Biochemist: A phenylalanine sits amid aromatic neighbours on a helix of this site in MraZ, a transcriptional regulator from Bdellovibrionales. Here are the sequences.

Target: MFRGRFQQKSDSKGRVSLPPAYRQSFSEGQTSLVITNSQYQGKRCLDVYTLDQWEKLERRVAKMPALKTEVQAFQRFYLSGGQVINIDGNSRFLIPAALRKYADLGDELVLVGMGHKFEVWPQGVWDLLCDDLAGDFESILSSVAALEHGED

Starting binder: SSKLRMTREEAIEALREMKEAAENGDPEKVLRVMDMMKANGISNALFLQYSFGALAEALMKADQ

Here is the predicted structure of the unmutated complex.
Amino acid sequence: MFRGRFQQKSDSKGRVSLPPAYRQSFSEGQTSLVITNSQYQGKRCLDVYTLDQWEKLERRVAKMPALKTEVQAFQRFYLSGGQVINIDGNSRFLIPAALRKYADLGDELVLVGMGHKFEVWPQGVWDLLCDDLAGDFESILSSVAALEHGED
Amino acid sequence: SSKLRMTREEAIEALREMKEAAENGDPEKVLRVMDMMKANGISNALFLQYSFGALAEALMKADQ
Repeated sequence: MFRGRFQQKSDSKGRVSLPPAYRQSFSEGQTSLVITNSQYQGKRCLDVYTLDQWEKLERRVAKMPALKTEVQAFQRFYLSGGQVINIDGNSRFLIPAALRKYADLGDELVLVGMGHKFEVWPQGVWDLLCDDLAGDFESILSSVAALEHGED
Repeated sequence: SSKLRMTREEAIEALREMKEAAENGDPEKVLRVMDMMKANGISNALFLQYSFGALAEALMKADQ
């Protein structure tokens, strides 16, 4: 289980130190993560799973109705975006350049433990979300309205 | 509202239902909400990405 919130810096190549607390989520001998694109309230982030948790997600999706358009969309855009990476000998992982661009990551990041996954956020975006979450559910509604009108 | 098929208030309630289903580990209900939103004209890429997080959460929390 990924627990806790950690401010981290990436290096010039996009490597980020894994918080020691997150190592407890790995099976013995496993060093692999899977990173995919994600979004919350119209803001882009990354979702990160251990390989074991990602494979569990894949197995559970495989039991869903394969012809349902929503299941196919999840497979096509969420699962297919997953990239397997390994934690190196210095307990760091490389965020692929395409995913750094997707989430507009700078060098200041927040890793947010969510249980079965953790999220990677640009620090500034995370700070804005925390301020908005002190408000109300209306910010979520505004994101839905923008989605409905922004399809262009 | 801008809807021919769904009001703003109906969209709010659907999002609450999706979030609740995700928290309760009910992926089939998440899919039903996604399907209902699509049937009512909400199927753009940003909505789909928003809903993918909910589906993943529900799948990981689902119990037997």

Structural biologist: That is the target's F74, which faces the binder's third helix. Every structure and binding effect here is a computed estimate awaiting experimental confirmation.

Biochemist: The starting binder is our first incumbent, the best design so far, and each step modifies the incumbent. Would L15F+L31M+K38I be a step backward?

Structural biologist: Yes, predicted binding worsens. In the binder's first helix, L15 grazes the target's I140; in its second, L31 rests against the target's M64, K68 and V71, and K38 skims T69 and E70. The variant has no reliable pose, so no single replacement can be blamed.

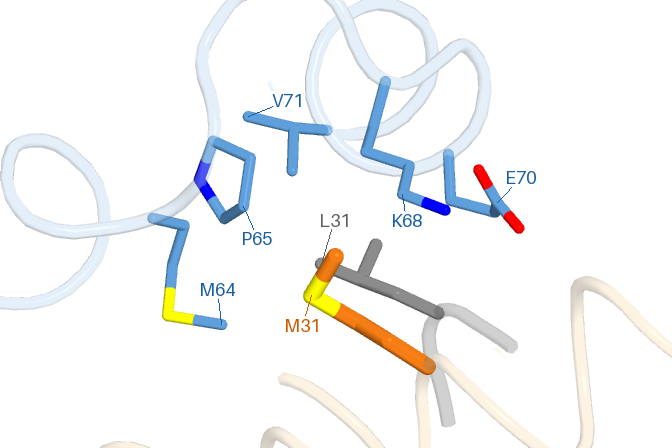
L31M beside target M64, K68 and V71, with the old side chain gray, the new one orange and target residues blue. In every panel, a dashed line is a polar contact in that particular model; the text follows the consensus of the predictions, so the two can differ.

Biochemist: Compared with the incumbent, does M60L improve binding?

Structural biologist: No, predicted binding is on a par. In the third helix, leucine keeps methionine's contacts with the target's K56, L57 and H116, trades Q53 for Y49, and shifts a backbone hydrogen bond from H116 to R60. Either hydrophobic side chain seems to fit. The incumbent stays.

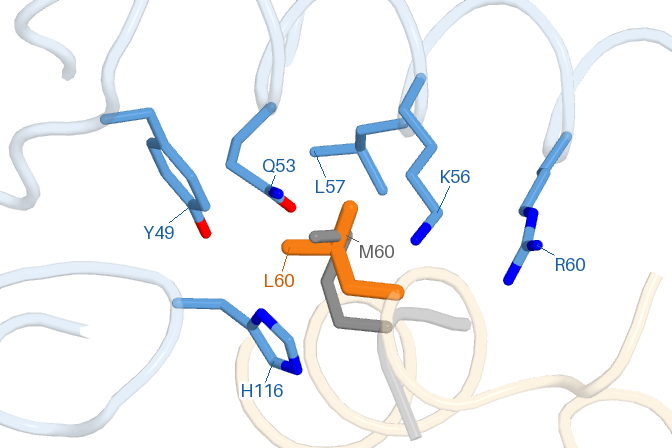
M60L among target Y49, K56, L57 and H116.

Biochemist: Would D63P make the binder better?

Structural biologist: Probably, yes, and it carries forward. In the binder's tail, aspartate has no steady contact and proline only brushes the target's R60. Proline might stiffen the tail, but the contacts don't explain the predicted gain.

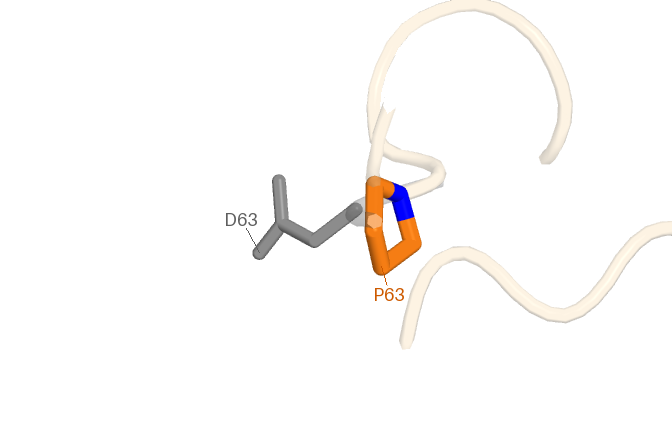
D63P, with no target residue close enough to draw.

Biochemist: Would N44S+L46V+M60L set us back?

Structural biologist: No, it is a predicted step forward and the new incumbent. Loop position 44 leaves the target's L147 and grazes V144. In the third helix, valine settles against the target's S143, which leucine only skimmed, while position 60 adds Y49. Since M60L alone was neutral earlier, the other replacements may matter more.

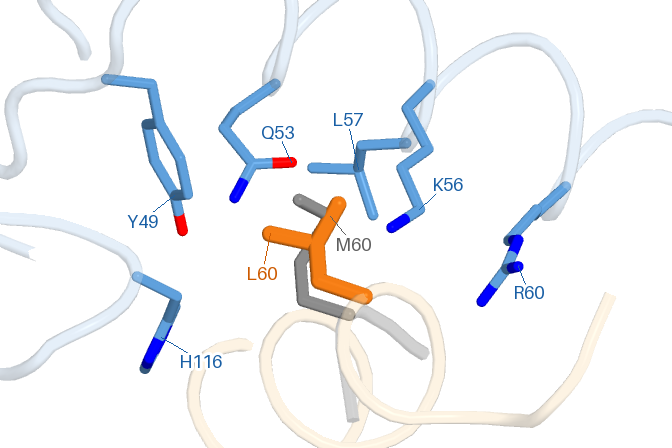
M60L near target Y49, Q53, K56, L57 and H116.

Biochemist: Does M34W+K38R+G53R+K61N improve on the incumbent?

Structural biologist: Yes, modelled binding improves, and all four carry forward. Tryptophan lies against the target's E70 as methionine did, and R38 swaps a hydrogen bond to T69 for a salt bridge with E70. In the third helix, where glycine had no steady contact, R53 reaches the target's Q39 backbone and pairs with E119, despite the positive K117 nearby. The binder's N61 hydrogen-bonds to target H116, whereas lysine merely grazed R60. Pairing with acidic residues plausibly helps, but the credit is shared.

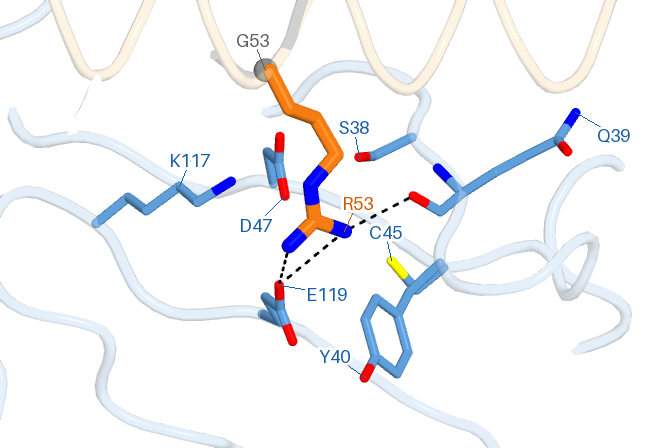
G53R beside target Q39, D47, K117 and E119.

Biochemist: Would Q64A make it better?

Structural biologist: Probably not; predicted binding looks unchanged. At the binder's very end, both residues only brush the target's R60, so little seems at stake. We keep the incumbent.

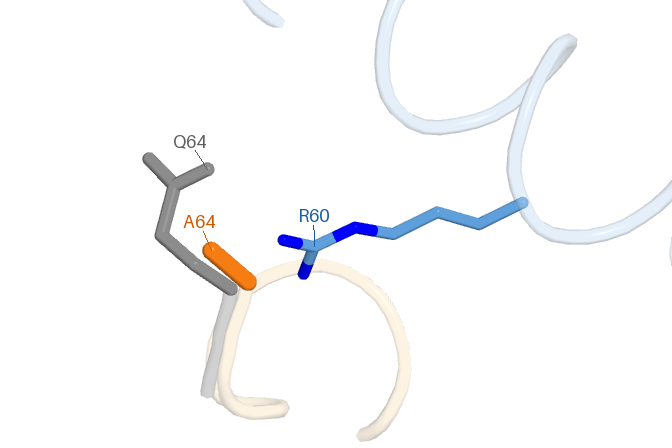
Q64A near target R60.

Biochemist: Would Q49A+R53K be a step backward?

Structural biologist: Yes, predicted binding worsens greatly, so we drop it. The binder's Q49 leans on the target's Q39, and R53 links Q39 and E119. Alanine is shorter, and lysine keeps the charge but offers fewer hydrogen-bonding options. Either could matter; the variant finds no convincing pose.

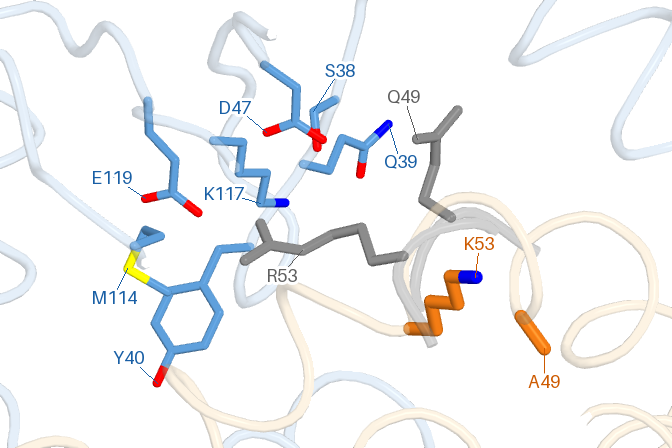
Q49A+R53K laid onto the earlier design's pose, near target Q39, K117 and E119.

Biochemist: Against the incumbent, does Y50M+L60H bind better?

Structural biologist: No, computed binding declines, and the incumbent stands. In the third helix, tyrosine covers the target's F137 and I140, but methionine reaches only I140. Histidine hydrogen-bonds to the target's H116 yet gives up leucine's packing on Y49, Q53, K56 and L57. Lost nonpolar contact probably outweighs the polar gain.

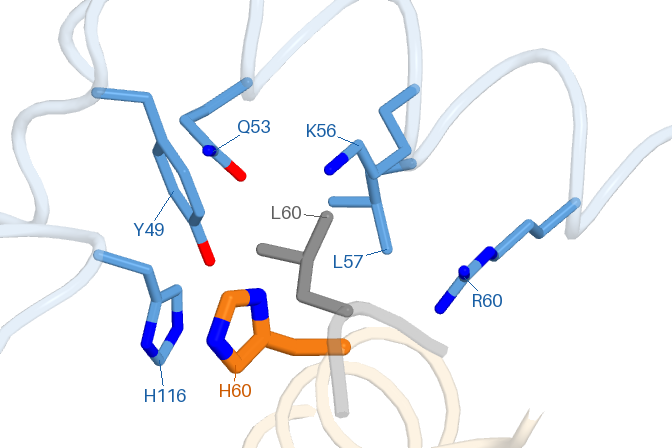
L60H among target Y49, K56, L57 and H116.

Biochemist: Would R38L+F52L improve the binder?

Structural biologist: Probably not; it looks far worse in the prediction and is discarded. Leucine cannot form R38's salt bridge with the target's E70, and the binder's F52 normally nestles against target A73, F74, F77 and Y78. Without a trustworthy pose, the two effects can't be separated.

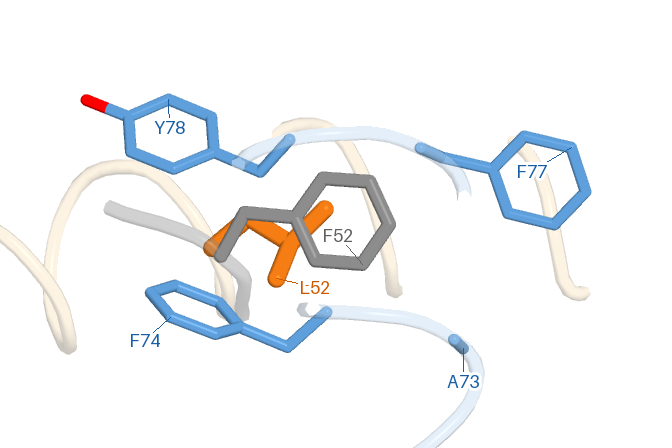
F52L laid onto the earlier design's pose, facing target A73, F74, F77 and Y78.

Biochemist: Would R53P+L60E lose ground?

Structural biologist: Yes, predicted binding falls steeply, so the incumbent holds. No dependable pose emerges. Proline removes the salt bridge to the target's E119 and may kink the third helix, while glutamate puts a charge where leucine meets the target's Y49 and L57.

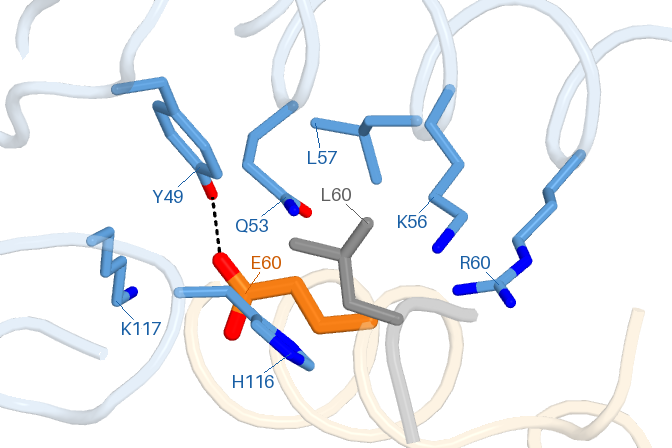
L60E near target Y49, K56, L57 and H116.

Biochemist: Does P63Y improve binding over the incumbent?

Structural biologist: No, predicted binding declines, and proline stays. Both side chains just graze the target's R60, so contacts offer little explanation. With aspartate also behind proline, backbone shape may be what counts.

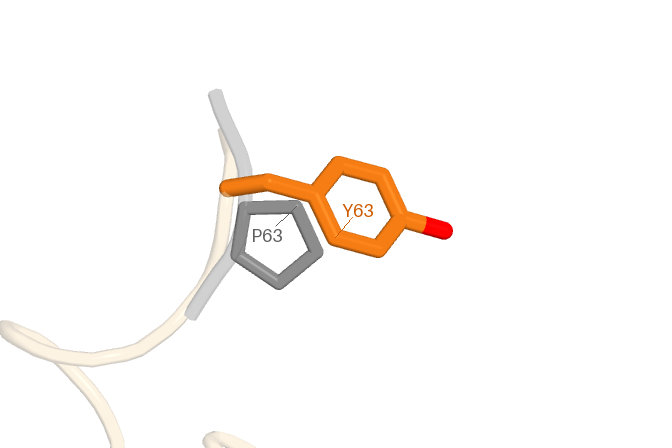
P63Y, with no target residue near enough to show.

Biochemist: Would Y50M+A56D make the binder better?

Structural biologist: Probably not; the prediction is far worse, and we leave it. Methionine abandons the target's F137 and I140 for V144. Aspartate gains a hydrogen bond to target Y49 and a salt bridge with K117, but loses alanine's contact with L57 and sits against F74. Burying a charge there may be costly, though the binder's first helix also rearranges its contacts.

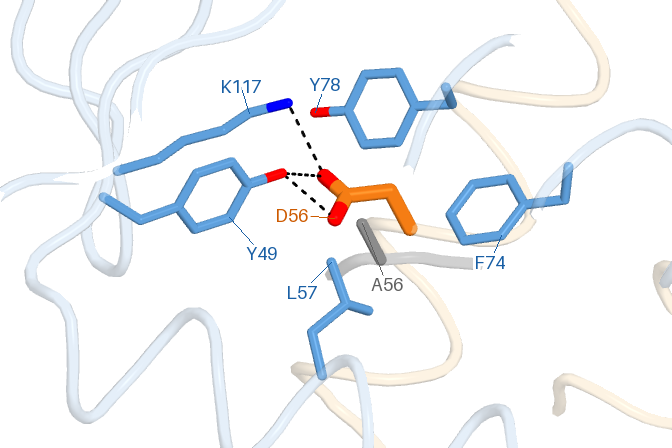
A56D among target Y49, L57, F74 and K117.

Biochemist: Would L31F be a step backward?

Structural biologist: Yes, a large one in predicted binding, so leucine stays. Phenylalanine keeps the target's M64, K68 and V71 and adds E70, while M64 loses the binder's P27 and gains its L59. The ring may be too bulky, though these shifts hardly explain such a drop.

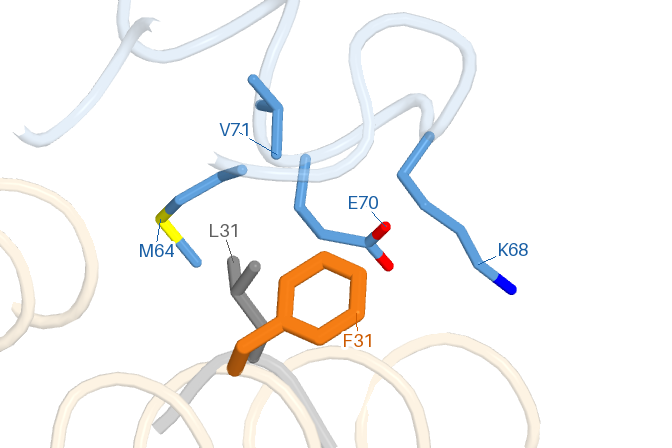
L31F against target M64, K68, E70 and V71.

Biochemist: Compared with the incumbent, does I42L+L55F bind better?

Structural biologist: Yes, predicted binding improves, and it takes over. Loop position 42 loses its faint touch on the target's V144. In the third helix, leucine at 55 meets only target F74, whereas phenylalanine spans F74 and M64. The binder's L59 also gains M64 as L31 releases it. The ring plausibly fills a hydrophobic gap, though it isn't tested alone.

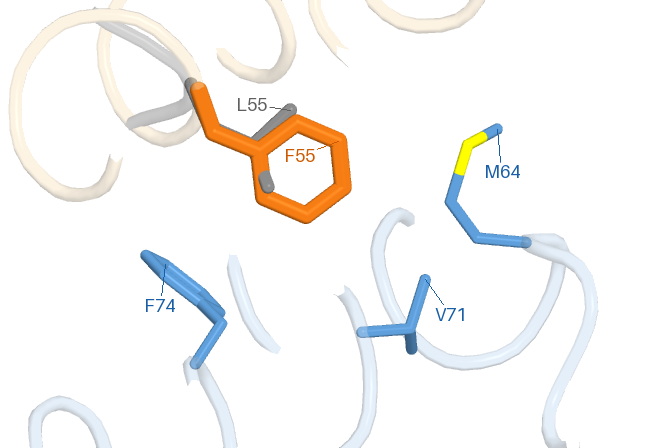
L55F near target M64, V71 and F74.

Biochemist: Would L15F+P27L+F47L+L60N be an improvement?

Structural biologist: Probably not; modelled binding looks far worse, and the incumbent remains. The binder's L15 and F47 both cover target I140 and L141, P27 meets M64, and L60 meets Y49 and L57. Disturbing several hydrophobic patches together may be too much, but no credible pose shows which matters.

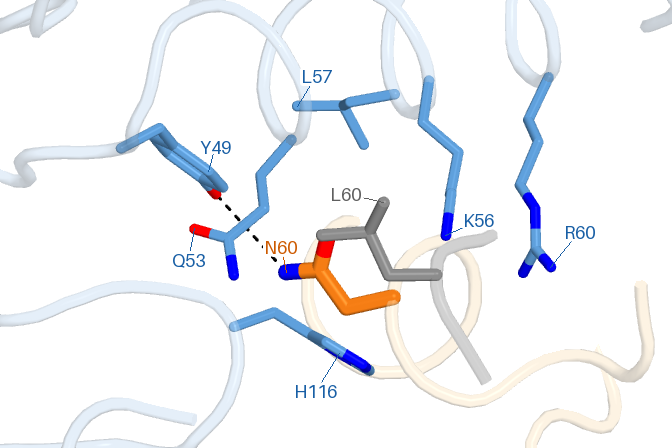
L60N near target Y49, K56, L57 and H116.

Biochemist: Would D35Q+F52I set the binder back?

Structural biologist: No, it is a predicted advance and becomes the incumbent. In the second helix, glutamine removes a negative charge beside the target's E70 and hydrogen-bonds to K68, which probably helps. Isoleucine keeps target F74 and Y78 but releases A73 and F77, which the binder's W34 and L48 respectively pick up. So position 52 evidently need not be aromatic.

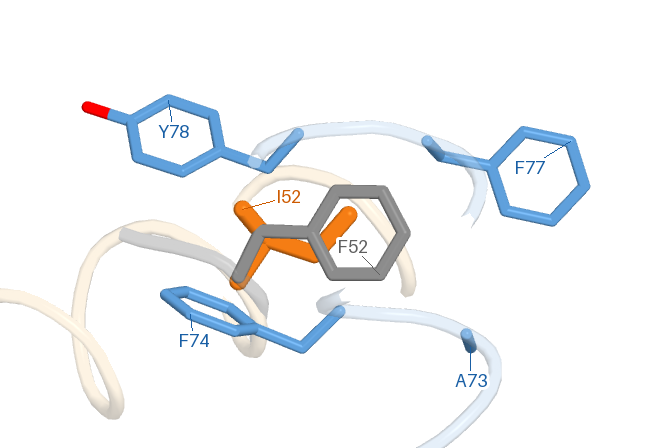
F52I facing target A73, F74, F77 and Y78.

Biochemist: Does L31R+R38K+F55L+N61L improve on the incumbent?

Structural biologist: No, predicted binding declines sharply, with no reliable pose. Arginine brings positive charge toward the target's K68, lysine alters the partner of E70, leucine at 55 removes the ring between M64 and F74, and leucine at 61 cannot make asparagine's hydrogen bond to H116. Any could contribute.

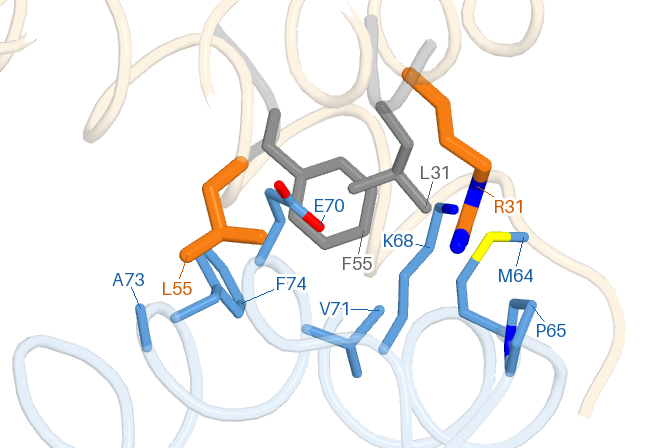
L31R+F55L laid onto the earlier design's pose, near target M64, K68, V71 and F74.

Biochemist: Which design comes out best?

Structural biologist: The incumbent formed by adding D35Q+F52I. It is predicted to bind far better than the start, with a confidently modelled interface.

Final binder: SSKLRMTREEAIEALREMKEAAENGDPEKVLRVWQMMRANGLSSAVFLQYSIRAFAEALLNAPQ

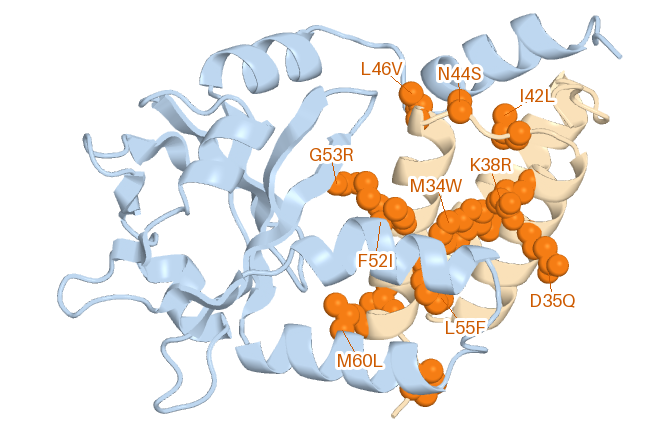
The final complex, with the target pale blue, the binder pale orange and side chains differing from the start as orange spheres.

Biochemist: What does this target want from a binder?

Structural biologist: The predictions favor a hydrophobic third-helix face, with the binder's I52, F55, A56 and L59 around target F74, and leucine or methionine at 60 against L57. The binder's L15, F47 and Y50 cover the patch around target I140. At the edges, they favor binder arginines at 38 and 53 for target E70 and E119, neutral amides at 35 and 61 for K68 and H116, and proline at 63.

They disfavor aromatic residues at binder positions 31 and 63. More tentatively, since these replacements come in groups, avoid charge at 56, polar side chains at 60, methionine at 50 and losing either arginine.